Varying a minibinder against a BolA family protein

The target was a BolA family transcriptional regulator from Alphaproteobacteria, or possibly one domain of it. Its binding site spanned a helical face, an adjoining set of strands and several histidine-bearing loops.

Target sequence: MDESTIYKKLYHCFKPSILKIENESHLHKNHPQSPKSGNSHFSIVIKSETFHGLSRLDSQRKIYAALNEELKGELHALRIKILY

Starting binder sequence: DEVAEVARALQNGSRRERRRARRFLRRLADRLLREQGVRLSRRKRRELYRLFARFVARQAGYDPEQGKSLEDYFILALALV

The 81-residue binder met this site with its third and fourth helices and the loop between them. Each trial changed the working design, meaning the best variant so far, and was compared with it. All structures and outcomes here were computed, so they are plausible estimates and not measurements.

Trial 1 changed R to A at position 54, in the binder's third helix, and predicted affinity fell. The arginine had rested against target K72 and hydrogen-bonded to the backbone of target L71 and K72. Alanine's side chain can make no such bonds, which may be why the model could not place this variant reliably.

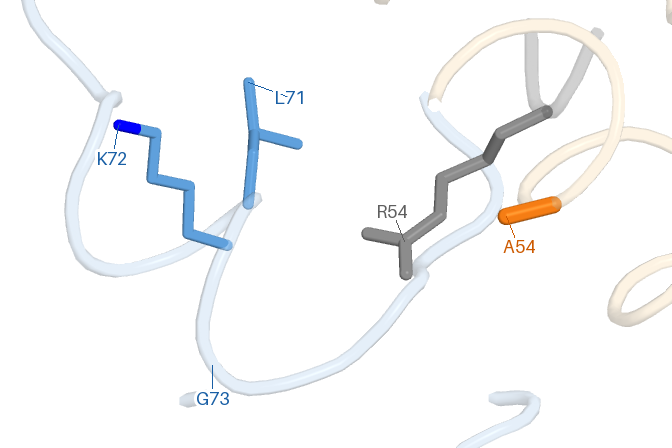
R to A at position 54 near target L71, K72 and G73, with the old side chain gray, the new one orange and target residues blue. The close-ups each come from a single predicted structure, whose polar contacts are dashed; the text counts only contacts that most of the models share.

In trial 2, Q to D at position 59, on the same helix, was computed to be unfavorable. The glutamine had touched target A77 and hydrogen-bonded to the backbone of target L78. The variant had no dependable bound structure, leaving the cause unclear, and the starting design stayed.

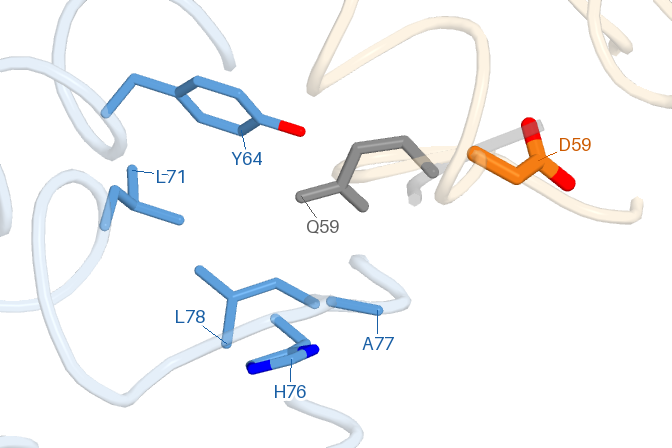
Q to D at position 59, beside target Y64, A77 and L78.

Trial 3 combined R to A at position 58, Q to M at position 59 and, in the loop, D to Y at position 63. The result was more likely to bind, by the model. Binder A58 still touched target H76, while M59 gave up the backbone hydrogen bond and lay against target Y64, A77 and L78. Where the aspartate had touched only target R79, the tyrosine also covered A77 and L78 and took over binder Y62's hydrogen bond to target E24.

Nearby, binder Y62 gained contact with target H31 and H76, and binder E65 formed a salt bridge with target R79. Broader packing plausibly helped, though no single substitution can take the credit. All three entered the working design.

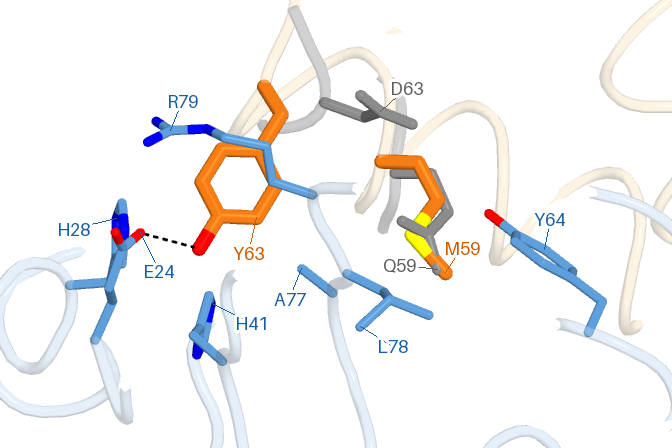
D to Y at position 63 and Q to M at position 59, with target E24, Y64, A77, L78 and R79.

Trial 4 changed L to Q at position 80, in the fourth helix, and predicted affinity fell sharply. The leucine had nestled against target Y64, N68 and L71. No reliable complex emerged, but a polar amide is probably a poor match for that largely hydrophobic patch.

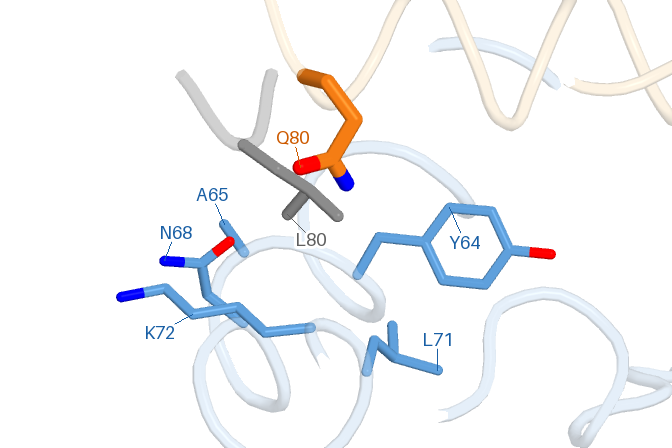
L to Q at position 80, facing target Y64, N68 and L71.

Trial 5 made three substitutions: F to L at position 55, M to F at position 59 and Q to I at position 66. The variant was far inferior by the score. Binder F55 and M59 had both touched target Y64, and Q66, in the binder's loop, had hydrogen-bonded to the backbone of target L78 and I80. Altered packing or lost hydrogen bonds could be responsible, but the binding geometry was too uncertain to tell.

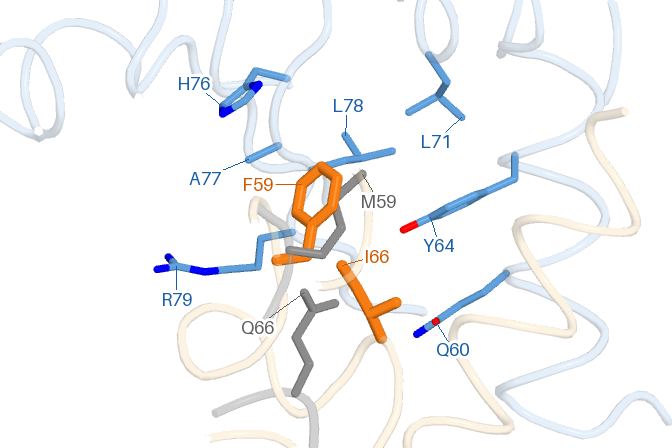
M to F at position 59 and Q to I at position 66, overlaid on the earlier design's pose near target Y64, L78 and R79.

With A to D at position 58, trial 6 was much less likely to bind, by the model. The alanine had sat against target H76. Crowding a carboxylate into that spot may cost it favorable contact with water, although there was no trustworthy structure to confirm this.

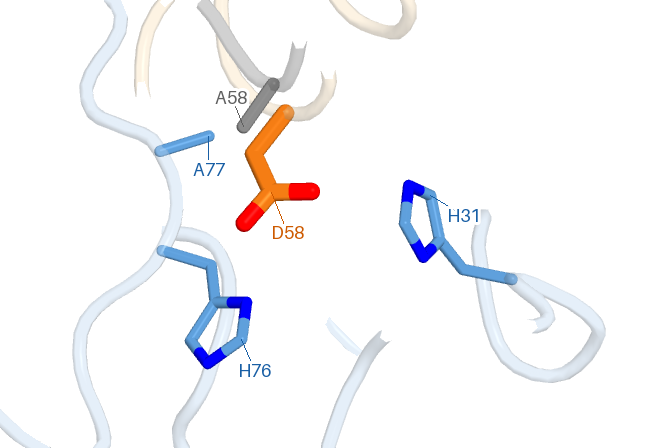
A to D at position 58, near target H31, H76 and A77.

Trial 7 joined R to V at position 54, Y to F at position 63 and K to A at position 68, and was computed to be strongly unfavorable. Each substitution removed a hydrogen-bonding group: the arginine had engaged the target backbone at L71, K72, G73 and L75, the tyrosine target E24, and the lysine target Q60. The model found no convincing placement, and the losses cannot be weighed separately.

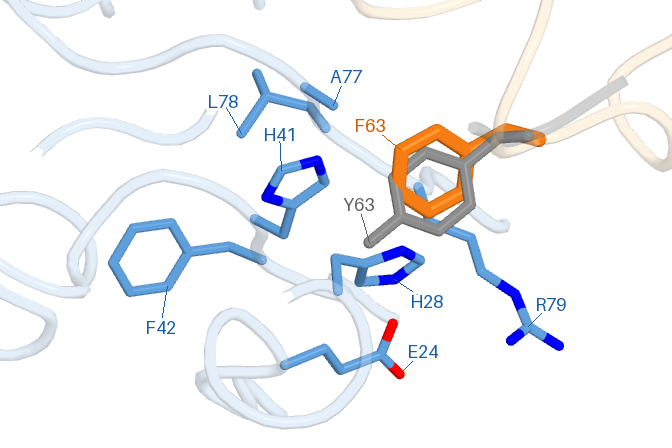
Y to F at position 63, among target E24, H28, H41 and R79.

In trial 8, Q to N at position 66 lowered predicted affinity steeply. The glutamine had lain along target R79 while bonding to the backbone of L78 and I80 on either side. Asparagine has the same amide on a shorter stalk, so insufficient reach is a likely explanation, though its contacts could not be established.

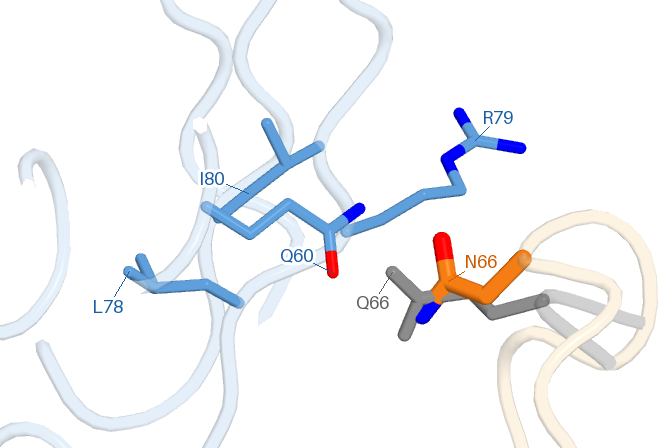
Q to N at position 66, alongside target L78, R79 and I80.

Trial 9, Y to N at position 62 in the third helix, was far inferior by the score. The tyrosine had sat among target H28, H31, H41, H76 and A77, hydrogen-bonding to H31 and the backbone of S34. The modelled complex became unreliable, presumably because a small amide cannot replace an aromatic ring among these histidines.

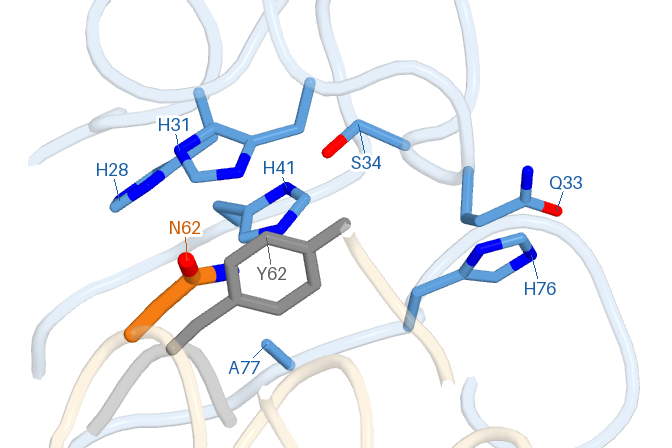
Y to N at position 62, with target H28, H31, S34, H41 and H76.

Trial 10 brought together E to D at position 47, R to P at position 54 and A to E at position 58. Predicted affinity dropped a long way, and no clear binding arrangement remained. The shorter acid may have strained a salt bridge to target K72, while the new glutamate put charge beside target H76. Proline removed the arginine's hydrogen-bonding group and also tends to break helices.

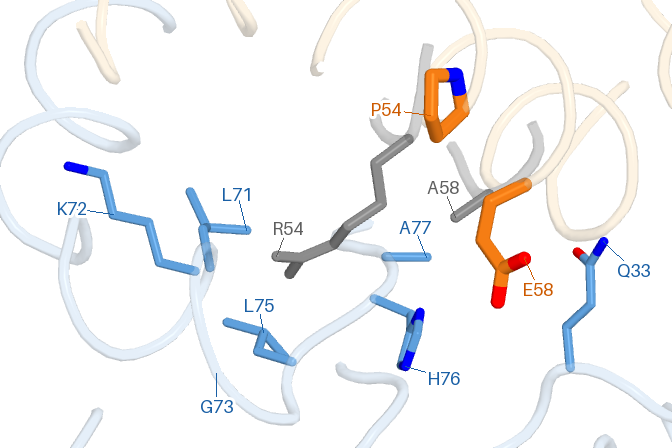
R to P at position 54 and A to E at position 58, near target L71, K72, G73 and H76.

Trial 11 changed L to V at position 80, making the binder much more likely to bind, by the model. Valine kept the contacts with target Y64, N68 and L71, and packed against target K72 in place of a backbone hydrogen bond. Binder E47 gained packing with target K72, as did binder I75 with target R61, while binder Q66 lost its bond to target I80. A smaller hydrophobic side chain may have let the helix settle more snugly. The working design now carried V80.

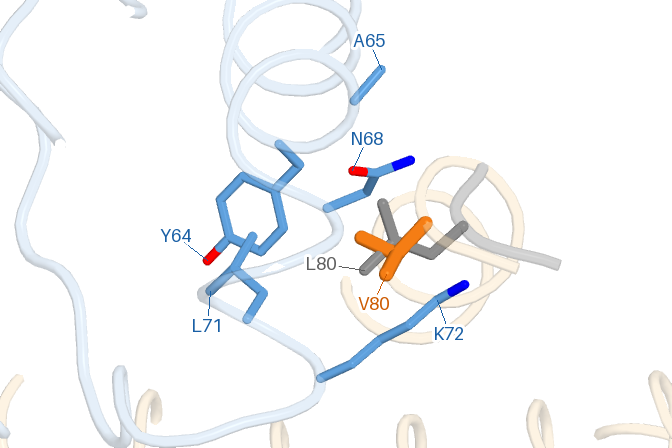
L to V at position 80, facing target Y64, N68, L71 and K72.

Trial 12 combined D to G at position 1, N to G at position 12 and E to A at position 47, and was inferior by the score. Binder D1 had no stable target contact, and N12 only grazed target P32. Alanine lost the salt bridge to target K72, and binder R54 and Y62 also shed contacts. The salt bridge is the obvious suspect, but glycine could also have loosened the first helix.

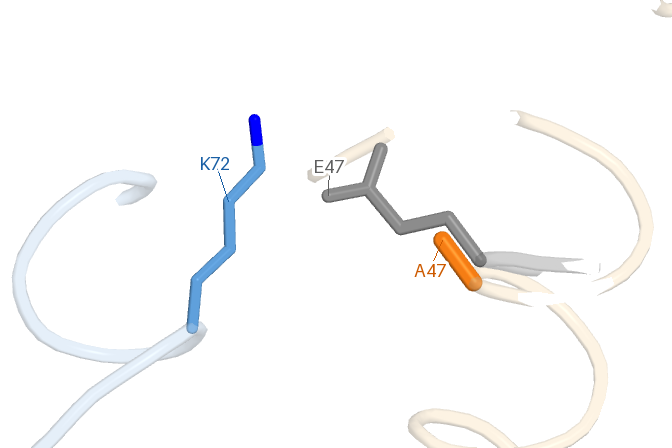
E to A at position 47, opposite target K72.

In trial 13, V to S at position 80 was computed to be highly unfavorable. The model could not settle on a complex. Serine is small but polar, so together with the glutamine result this suggests that the patch around target Y64 and L71 needs a hydrophobic partner.

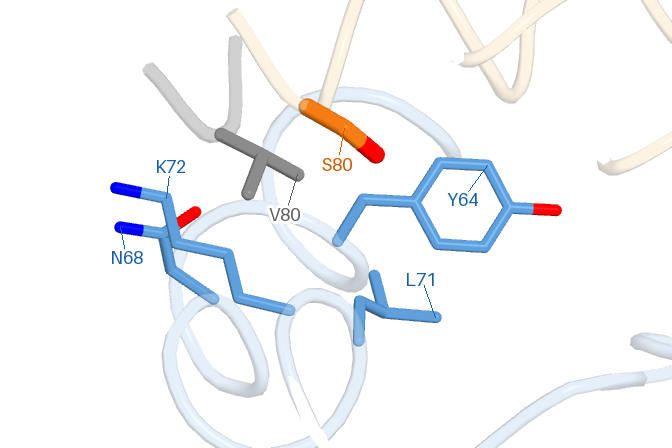
V to S at position 80, facing target Y64, N68, L71 and K72.

Trial 14 changed R to A at position 54, L to V at position 76 and A to S at position 79, and predicted affinity fell heavily. In the fourth helix, the leucine had spanned target L57, Q60, R61 and Y64, and the alanine had touched R61. Thinner packing there may have compounded the loss of the arginine, already unfavorable in trial 1, but the variant's placement was uncertain.

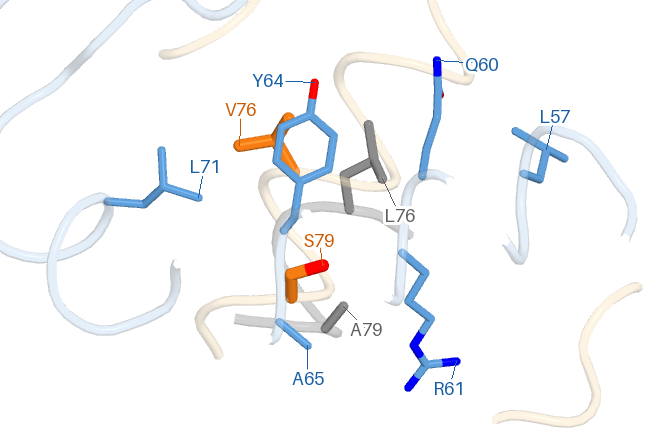
L to V at position 76 and A to S at position 79, against target L57, Q60, R61 and Y64.

Trial 15 changed M to D at position 59, and predicted affinity rose. Aspartate gave up packing with target Y64 and L78, kept A77 and hydrogen-bonded to the L78 backbone. Binder Q66 regained its bond to target I80, although binder Q11, R54 and Y62 each lost some contact. The same residue had been unfavorable in trial 2, where it replaced glutamine, so its value probably depended on the intervening changes at positions 58, 63 and 80. D59 joined the working design.

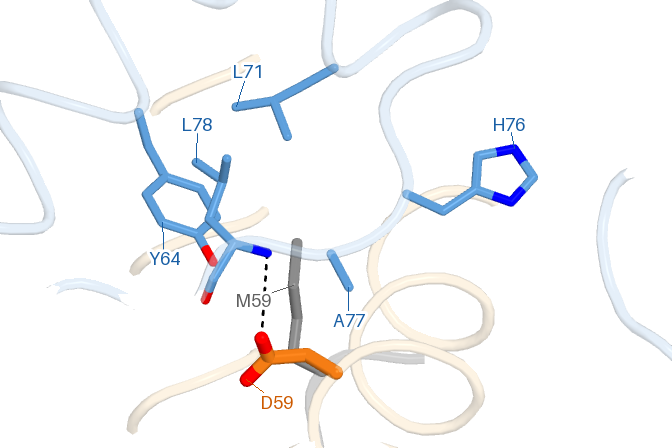
M to D at position 59, beside target Y64, A77 and L78.

Trial 16, Y to I at position 63, was less likely to bind, by the model. The tyrosine had hydrogen-bonded to target E24 and H28 and lain across H28, H41, A77, L78 and R79. Isoleucine merely brushed R79, and binder D59 and E65 lost their polar links to the target. The ring seems to have both filled this space and steadied its neighbors.

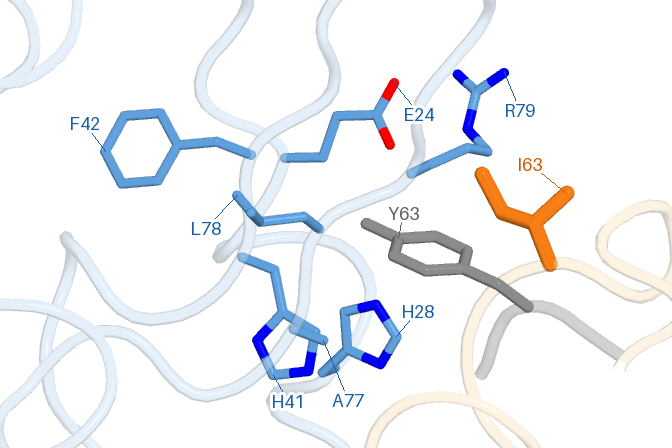
Y to I at position 63, among target E24, H28, H41 and R79.

In trial 17, E to D at position 65, in the loop, was computed to be unfavorable. The charge was unchanged, but the salt bridge to target R79 disappeared, along with binder Q66's hydrogen bonds to the target backbone. As at position 66, side-chain length appeared to matter.

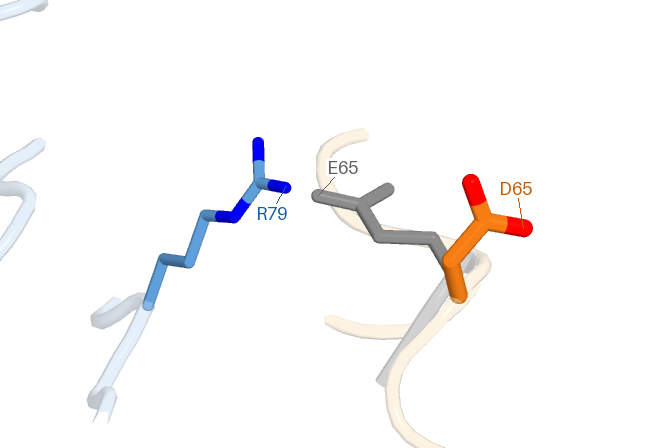
E to D at position 65, opposite target R79.

Trial 18 combined A to D at position 58, Y to D at position 63 and L to M at position 76, and predicted affinity fell. Here binder D58 found partners, touching target P35 and hydrogen-bonding to target H76 and, through backbone, H41, so aspartate could be accommodated in this setting. However, binder D63 kept only target R79 and binder M76 only target Y64, and the binder's E65 salt bridge was lost. These losses probably outweighed the gains.

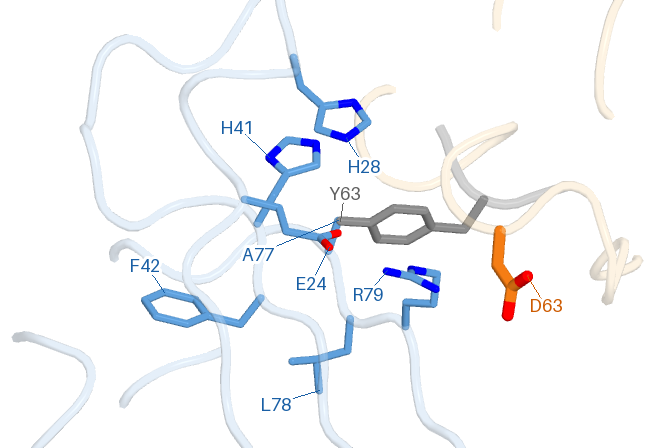
Y to D at position 63, among target E24, H28, H41 and R79.

The best design overall came from trial 15. It differed from the start by carrying A58, D59, Y63 and V80, was far superior by the score, and had a confidently predicted interface.

Final binder sequence: DEVAEVARALQNGSRRERRRARRFLRRLADRLLREQGVRLSRRKRRELYRLFARFVAADAGYYPEQGKSLEDYFILALAVV

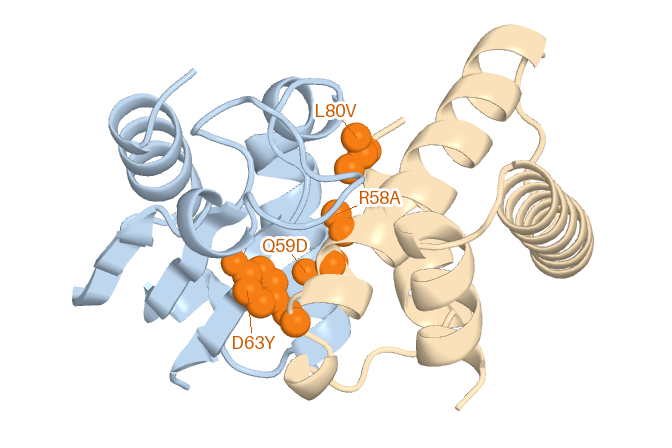
The whole final complex, with the target pale blue, the binder pale orange and side chains that differ from the start as orange spheres.

Against this target, the predictions favor tyrosines at binder positions 62 and 63, to cover the target's histidines and reach its E24. Along the target strand from A77 to I80, they favor polar side chains of the right length: glutamate at 65, glutamine at 66 and, with the other final substitutions present, aspartate at 59. Around target K72, they favor arginine at 54 for backbone hydrogen bonds and probably glutamate at 47 for a salt bridge.

On the target's helical face, the clearest preference is for a compact hydrophobic valine at binder position 80. Binder F55 and L76 pack alongside it, though both were only changed in combinations. The predictions argue against polar residues at 80, shorter side chains at 65 and 66, removing either tyrosine ring or the arginine at 54, and putting an acid in place of alanine at 58.